# Mutations in a minibinder against a Bacillales IDEAL domain-containing protein

The starting design was a 94-residue minibinder, modelled with its first helix, several strands and their loops against a largely helical face of the target, an IDEAL domain-containing protein from Bacillales.

Target sequence: MRHASIQVRGLMVREEMDRYNAMMEVGLYLEEQGRHDLAWHVQREVDILILPAIERLKEKGRERDRENLRYMIDNGLLDDEDD

Starting binder: PVPFFVRRTVLQVLDEHPELDGVVATGDGALHVIFYGPPPGPPAVHAAVRAALTPVLRERGLTFTADLEDKVDDDGDRFTDIAIRVRPAGDADQ

Here is the predicted structure of the unmutated complex.
């Protein structure tokens, strides 16, 4: 039951992934023991742990947008006044 | 708050959609599935999440909402948000 989404796991460094998997197991265990209050805190800690991967995902998207714009400029797909 | 097994179920759904960059996080009492960009695929994930959660929550006497909304974060990055909220089955005679 060591499941981040495949894309999030691919954006995590090894240390982040190891901590993520451990926190997921702890959270599931606490929930199974009826400690929903503690399990909720663990979920919030998981969210903090994945923040660097989220920033990497956002930058990946920005790079893709810049590449698409460059492609359009280079191929004359932006019809502007400059002709 | 959203039970931990719901996050696990949602992550299992995302593993079946490897072409999408989905992130699962909590906030404002909900579990969020977030897609930056966003790509065109989140509605399919929305439907899959609803289908996966319905039987799992029903067997535990729980119900949920899953709302899909396009948003912009504080950095100006656009994303699609699927917000999942869980509550006890709201009607005692159901």
């Amino acid at each position: 039951m060591r499941h981040a989404s495949i894309q999030v796991r691919g954006l995590m460094v090894r240390e982040e992934m190891d901590r993520y998997n451990a926190m997921m197991e702890v959270g599931l265990y606490l929930e199974e023991q009826g400690r929903h209050d503690l399990a909720w805190h663990v979920q919030r800690e998981v969210d903090i742990l994945i923040l660097p991967a989220i920033e990497r995902l956002k930058e990946k998207g920005r790079e893709r947008d810049r590449e698409n714009l460059r492609y359009m400029i280079d191929n004359g797909l932006l019809d502007d006044e400059d002709d | 708050p959203v039970p931990f097994f719901v996050r696990r179920t949602v992550l299992q759904v995302l593993d079946e959609h490897p072409e999408l960059d989905g992130v699962v996080a909590t906030g404002d009492g909900a579990l969020h599935v977030i897609f930056y960009g966003p790509p065109p695929g989140p509605p399919a994930v929305h439907a899959a999440v609803r289908a996966a959660l319905t039987p799992v929550l029903r067997e535990r006497g729980l119900t949920f909402t899953a709302d899909l909304e396009d948003k912009v974060d504080d950095d100006g990055d656009r994303f699609t948000d699927i917000a999942i909220r869980v509550r006890p089955a709201g009607d005692a005679d159901q």

On the binder's first helix, Phe4 lay among target Met24, Leu28 and Ala39, and Arg7 paired with target Asp47. Val23, on the first strand, met target Ile54 and Leu57, while several aspartates faced target Lys58, Lys60 and Arg62.

All structures and effects on binding described here were computed, and none was measured in a laboratory. Each variant was made from and compared with the best design so far, called the reference. Residues belong to the binder unless labelled as the target's.

1. The mutations p.Phe5Tyr and p.Leu11Ile changed the first helix, where the Phe5 backbone hydrogen-bonded to target Glu31 and Leu11 rested on target Ser5. This binder was predicted to underperform the reference and was dropped. Tyr5 kept the bond and added packing, while Ile11 moved to target His3 and Ala4. A β-branched residue may have suited the helix poorly.

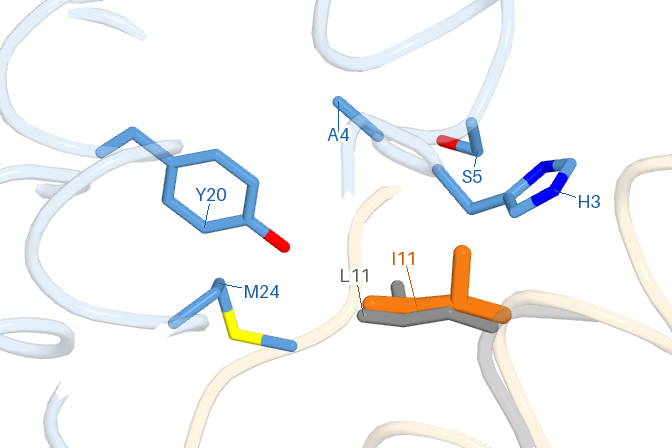
The p.Leu11Ile site near target His3, Ala4 and Ser5, with the old side chain gray, the new one orange and target residues blue. The close-ups each come from a single predicted structure, whose polar contacts are dashed; only those that persist from model to model count as bonds in the text.

2. This variant combined p.Phe4Glu, p.Arg8Lys and p.Asp75Glu. Phe4 had occupied the patch around target Met24 and Leu28, Arg8 had touched target Leu28, and loop residue Asp75 had paired with target Lys58. The prediction was much worse binding, and the reference stood. No reliable pose emerged, plausibly because a carboxylate was costly to bury in that largely nonpolar patch.

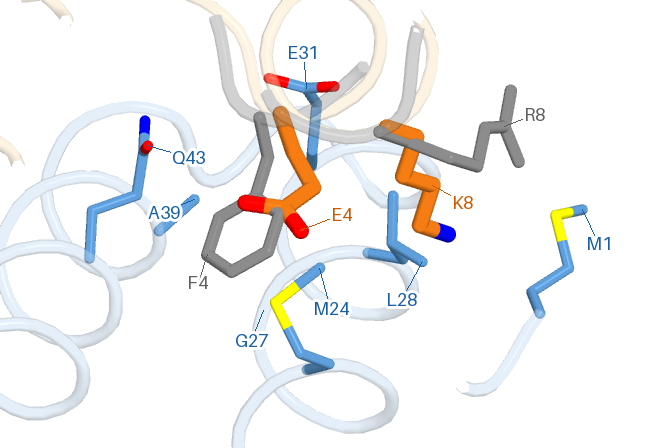
The p.Phe4Glu and p.Arg8Lys sites, overlaid on the earlier pose beside target Met24, Leu28 and Glu31.

3. Next came p.Phe4Met, in the same patch, and p.Gly22Ala, where the loop backbone had hydrogen-bonded to target Ser5. The sequence was predicted to bind more tightly and became the reference. Met4 kept most of the ring's contacts, Ala22 traded the bond for light contact with target Val8, Leu11 and Leu57, and Val23 gained target Ile50. Either a flexible nonpolar side chain or a resettled loop could have improved the fit.

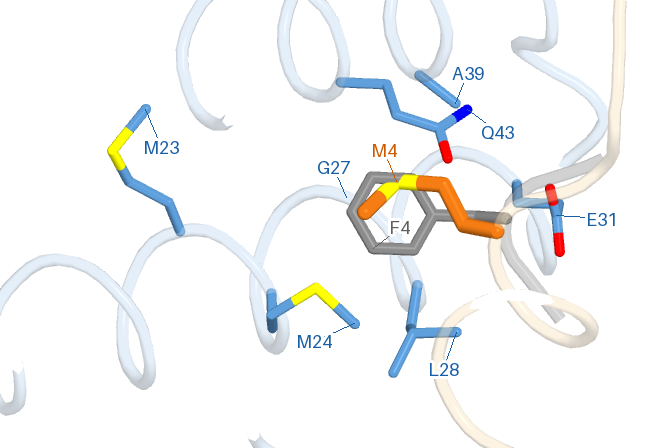
The p.Phe4Met site among target Met24, Gly27, Leu28, Ala39 and Gln43.

4. The mutations were p.Glu19Ile, p.Val23Lys and p.Asp73Leu. Loop residue Glu19 had no steady partner, Val23 sat against target Ile50, Ala53, Ile54 and Leu57, and Asp73, on the third strand, paired with target Lys58. Far weaker binding was expected, and the variant was discarded. It could not be placed with confidence, probably because Lys23 brought charge to a hydrophobic surface.

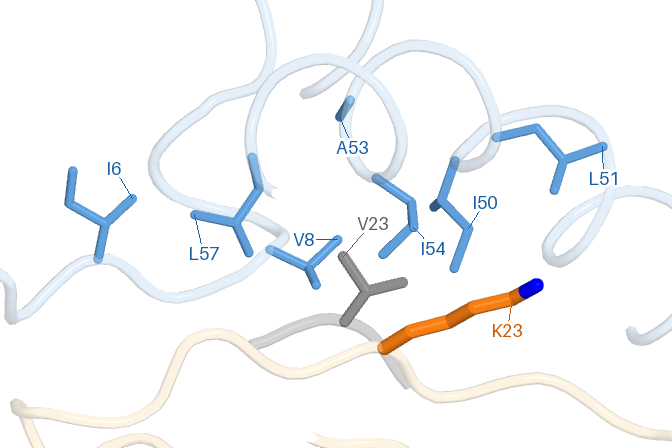
The p.Val23Lys site beside target Ile50, Ala53, Ile54 and Leu57.

5. This variant carried p.Met4Leu, p.Arg7Val and p.Ala25Gly. Met4 and Arg7 had shared target Met24, Arg7 had also bonded to target Gln43 and Asp47, and first-strand Ala25 had grazed target Asp47 and Ile50. The binder fell far short of the reference in predicted binding and was dropped. Its pose was uncertain. Valine's inability to replace arginine's polar bonds was one likely cause.

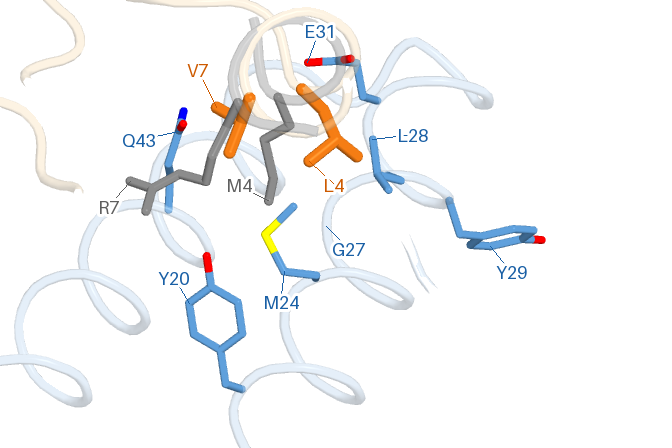
The p.Met4Leu and p.Arg7Val sites, overlaid on the earlier pose near target Met24, Leu28 and Gln43.

6. Here p.Met4His and p.Arg8Trp replaced two residues touching target Leu28, and p.Asp21Met replaced the loop partner of target Lys60. Computed binding was much worse, so none was kept. His4 and Trp8 both hydrogen-bonded to the backbone of target Met24, and Met21 touched target Leu11 and Lys60. The new contacts may not have repaid a more polar position 4 and a lost salt bridge.

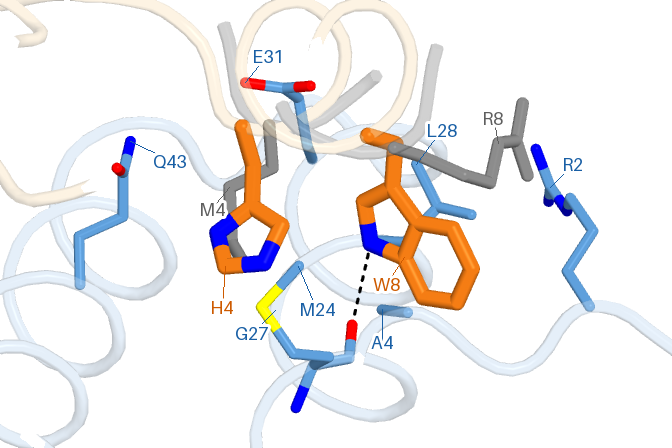
The p.Met4His and p.Arg8Trp sites with target Met24, Gly27, Leu28 and Glu31.

7. The pair p.Asp21Val and p.Ile34Val altered the partner of target Lys60 and a second-strand residue that brushed target Leu57. The sequence was predicted to bind more loosely and was set aside. Val21 leaned on target Leu57, and Val34 made no lasting contact. Losing the charge pair or shortening residue 34 could have accounted for this.

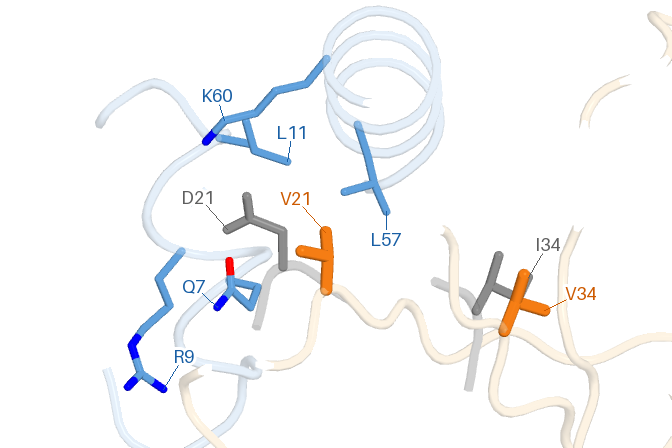
The p.Asp21Val and p.Ile34Val sites near target Leu57 and Lys60.

8. With p.Pro1Lys and p.Arg7Ala, the changes fell on the terminal proline lying against target Trp40 and the arginine linking target Gln43 and Asp47. The variant was expected to bind far more weakly and was not retained. No dependable pose was found, consistent with alanine being unable to supply arginine's reach or charge, though Lys1 may have contributed.

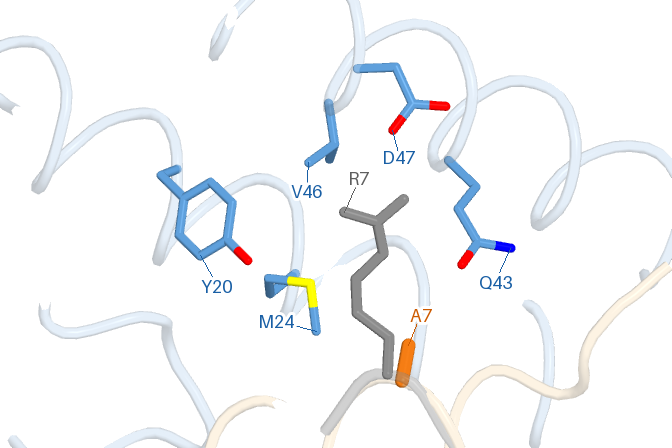
The p.Arg7Ala site, overlaid on the earlier pose beside target Met24, Gln43 and Asp47.

9. The mutations p.Val23Asp and p.Gly37Asn changed the valine on the hydrophobic patch around target Ile54 and a loop glycine skimming target Gly61, Arg64 and Asp65. This binder greatly underperformed the reference in the prediction and was dropped. Asp23 held only target Ile54, and Asn37 grazed target Arg62. As with lysine, charge at position 23 was the likely problem.

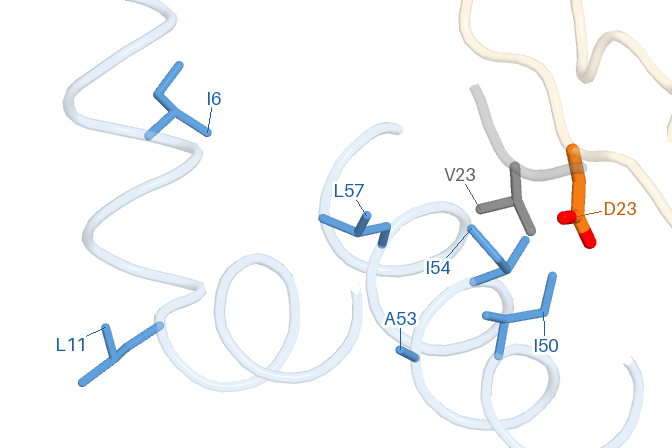
The p.Val23Asp site facing target Ile50, Ala53, Ile54 and Leu57.

10. This variant joined p.Gln12Phe, p.Asp73Lys and p.Asp77Glu. First-helix Gln12 had touched target Ala4, Asp73 had paired with target Lys58, and fourth-strand Asp77 with target Lys58 and Arg62. The prediction was worse binding, and the reference stood. Phe12 found no steady partner, while Glu77 switched to target Arg64, close to the like-charged target Asp65. Repulsion there, or between Lys73 and target Lys58 and Arg62, may have been responsible.

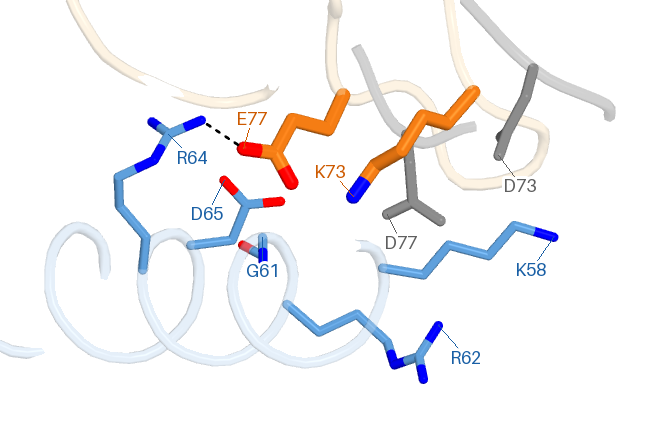
The p.Asp77Glu and p.Asp73Lys sites near target Lys58, Arg62, Arg64 and Asp65, with the old binder overlaid on the new pose.

11. Next were p.Asp15Phe, at a first-helix position lightly touching target Ser5, Ile6 and Gln7, and p.Val23Trp, on the patch around target Ile54. As modelled, the sequence bound more loosely, and it was discarded. Phe15 reached target Arg2 and Trp23 met target Val8, Ile54 and Leu57, but the binder shifted and Asp21 lost its salt bridge. Tryptophan was perhaps too bulky for the original seating.

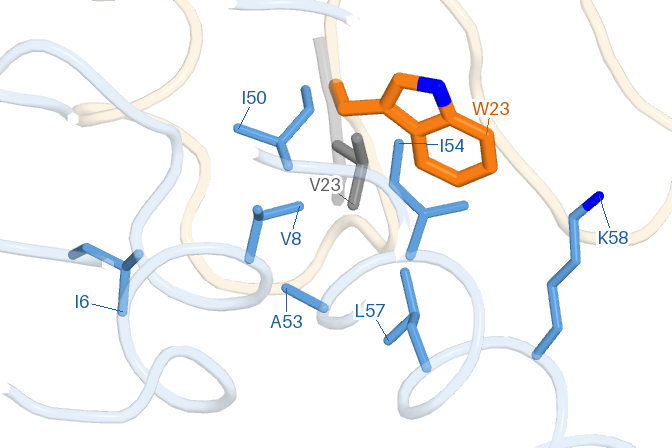
The p.Val23Trp site with target Val8, Ile54 and Leu57.

12. The mutations were p.Arg7Asn, p.Leu20Tyr and p.Ile34Val. Arg7 had engaged target Met24, Gln43 and Asp47, loop residue Leu20 had no stable contact, and Ile34 had brushed target Leu57. Weaker binding was expected, so none was carried forward. Asn7 retained only target Met24, Tyr20 grazed target Gln7, and Val34 lost touch. Asparagine was probably too short, as well as uncharged, to stand in for arginine.

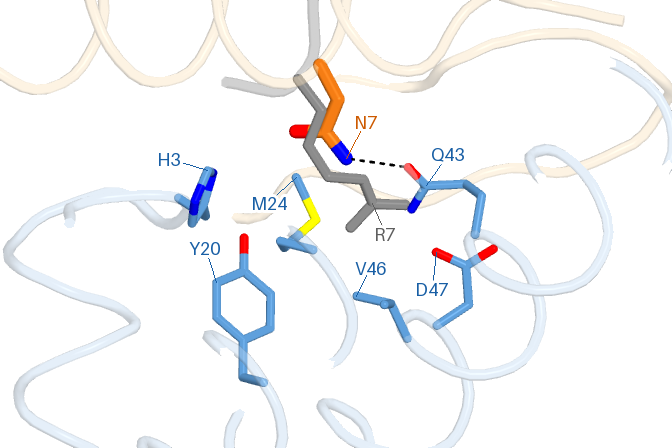
The p.Arg7Asn site near target Met24, Gln43 and Asp47.

13. Here p.Arg7Ala again replaced the partner of target Gln43 and Asp47, alongside p.Leu14Ser at a first-helix position without steady target contact. The binder was predicted to fall far below the reference and was dropped. Its placement was unresolved. The parallel with variant 8 pointed to the missing arginine, although serine might also have destabilized the helix.

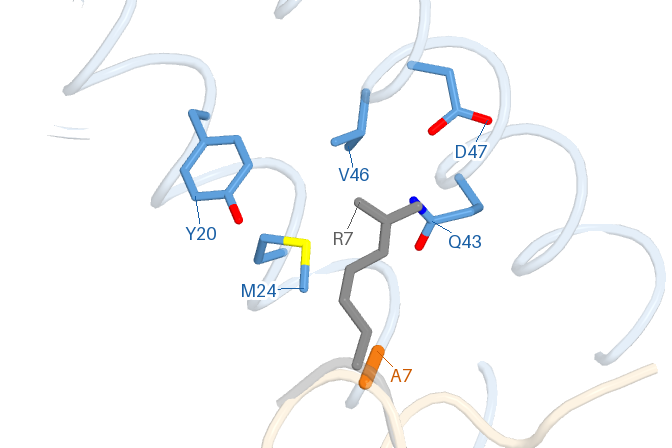
The p.Arg7Ala site with target Tyr20, Met24, Gln43, Val46 and Asp47.

14. The pair p.Met4Lys and p.Leu20Trp changed the methionine nestled among target Met24, Leu28 and Ala39 and the loop leucine that lacked a regular partner. Computed binding was far worse, leaving the reference unchanged. No trustworthy pose resulted. Lysine resembles methionine in length, so its charge was the likelier fault, though Trp20 could not be excluded.

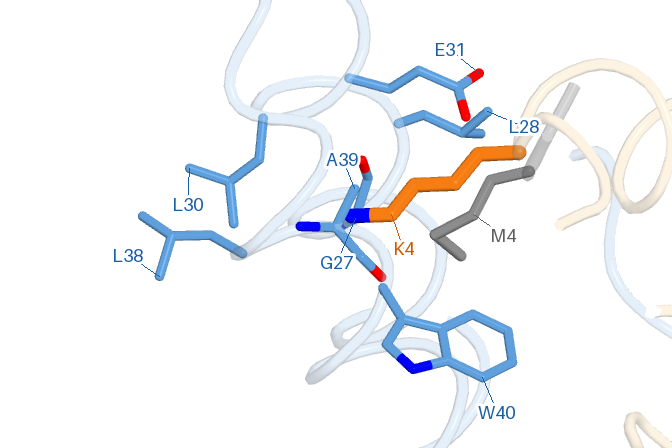
The p.Met4Lys site, overlaid on the earlier pose near target Gly27, Leu28, Glu31 and Ala39.

15. This variant carried p.Pro18Arg, in a loop grazing target Arg9, and p.Asp73Pro, at a partner of target Lys58. The sequence was predicted to bind about as tightly as the reference, which stayed in place. Arg18 brushed target Ile6 and Arg9, Pro73 made no steady contact, and Asp75 and Asp77 also lost their bridges to target Lys58. Those pairings apparently mattered little, as is common for exposed salt bridges.

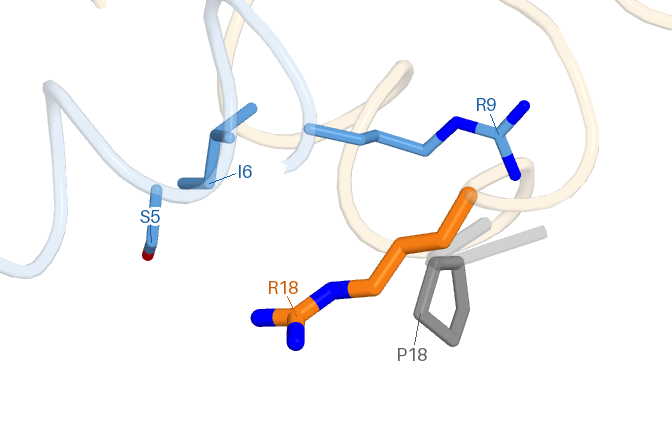
The p.Pro18Arg site beside target Ser5, Ile6 and Arg9.

16. The mutations p.Leu11Asn and p.Pro39Gln replaced a helix leucine then resting on target Ile6 and Tyr20 and a loop proline just reaching target Arg64. The variant was expected to bind more strongly and became the reference. Asn11 hydrogen-bonded to target Tyr20 and the backbone of target His3, while Gln39 and Pro38 settled against target Arg64. The gain could have come from satisfying those polar groups, from closer loop packing, or both.

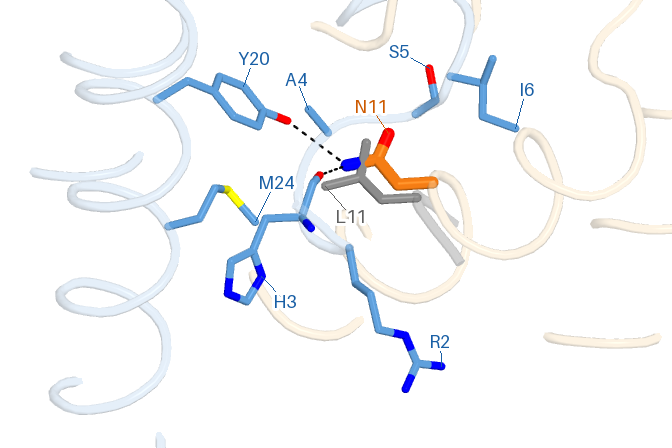
The p.Leu11Asn site among target His3, Ile6 and Tyr20.

17. Next came p.Ala22Val and p.Asp73Glu. Ala22 had lightly touched target Gln7, Val8, Leu11 and Leu57, and Asp73 had paired with target Lys58. This binder was predicted to underperform the reference by a wide margin and was dropped. Glu73 kept the salt bridge, whereas Val22 pressed on target Gln7 and Asp21 moved its packing from target Lys60 to target Leu57. Valine may have crowded the loop.

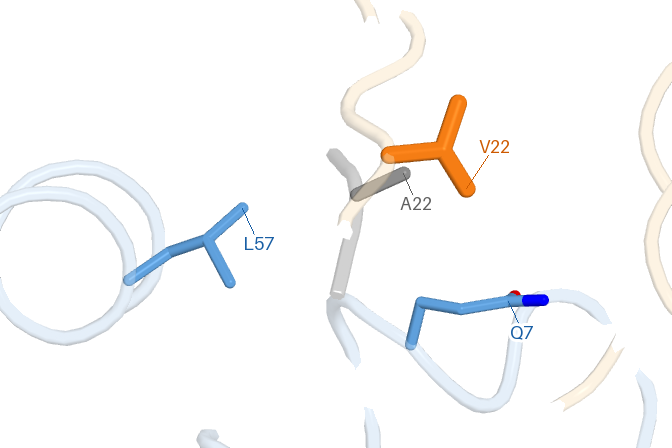
The p.Ala22Val site with target Gln7 and Leu57.

18. This variant combined p.Leu20Phe, p.Val24Ala and p.Ile34Leu. In the reference, the Leu20 backbone hydrogen-bonded to target Gln7, while strand residues Val24 and Ile34 skimmed target Ile50 and Leu57, respectively. The prediction was better binding, and all three were kept. Phe20 had no steady target contact, and the other two still touched only lightly, so the contacts did not explain the gain.

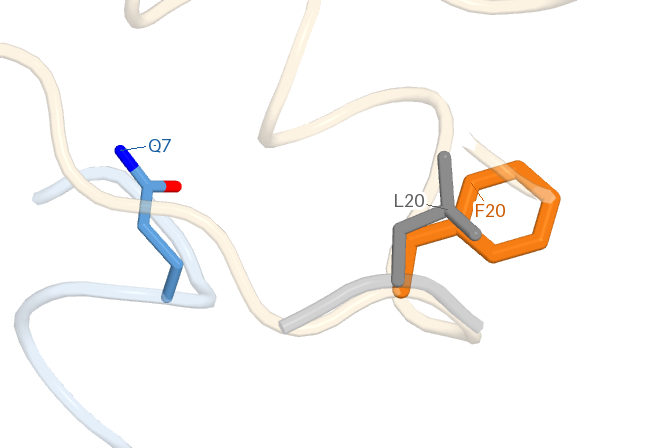
The p.Leu20Phe site near target Gln7.

Variant 18 was the best design overall, with far better predicted binding than the start and a confidently modelled interface. It carried p.Phe4Met, p.Leu11Asn, p.Leu20Phe, p.Gly22Ala, p.Val24Ala, p.Ile34Leu and p.Pro39Gln.

Final binder: PVPMFVRRTVNQVLDEHPEFDAVAATGDGALHVLFYGPQPGPPAVHAAVRAALTPVLRERGLTFTADLEDKVDDDGDRFTDIAIRVRPAGDADQ

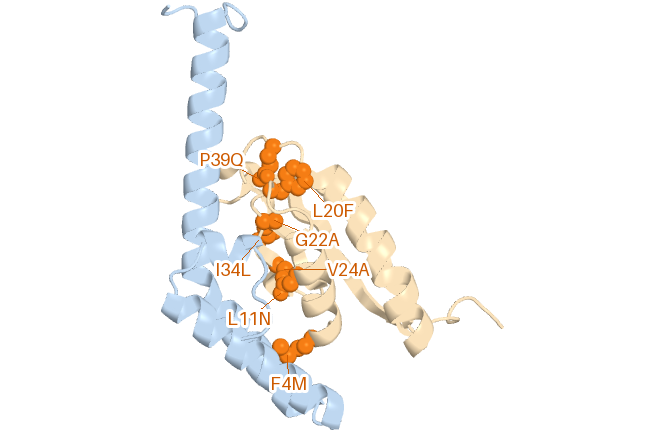
The final complex, with the target pale blue, the binder pale orange and side chains that differ from the start as orange spheres.

Because mutations always came in groups, the target's preferences had to be inferred. The predictions favored three anchors: a nonpolar side chain such as methionine at position 4, against target Met24, Leu28 and Ala39; arginine at position 7, bonding to target Gln43 and Asp47; and a compact hydrophobic residue such as valine at position 23, against target Ile54 and Leu57. Around these, they favored a hydrogen-bonding asparagine at position 11 near target Tyr20, a small residue at 22, and aspartates at 21 and 77 facing target Lys60, Arg62 and Arg64. Salt bridges to target Lys58 appeared dispensable. They disfavored designs that put charge at position 4 or 23, added bulk beyond alanine at 22 or valine at 23, or gave up Arg7.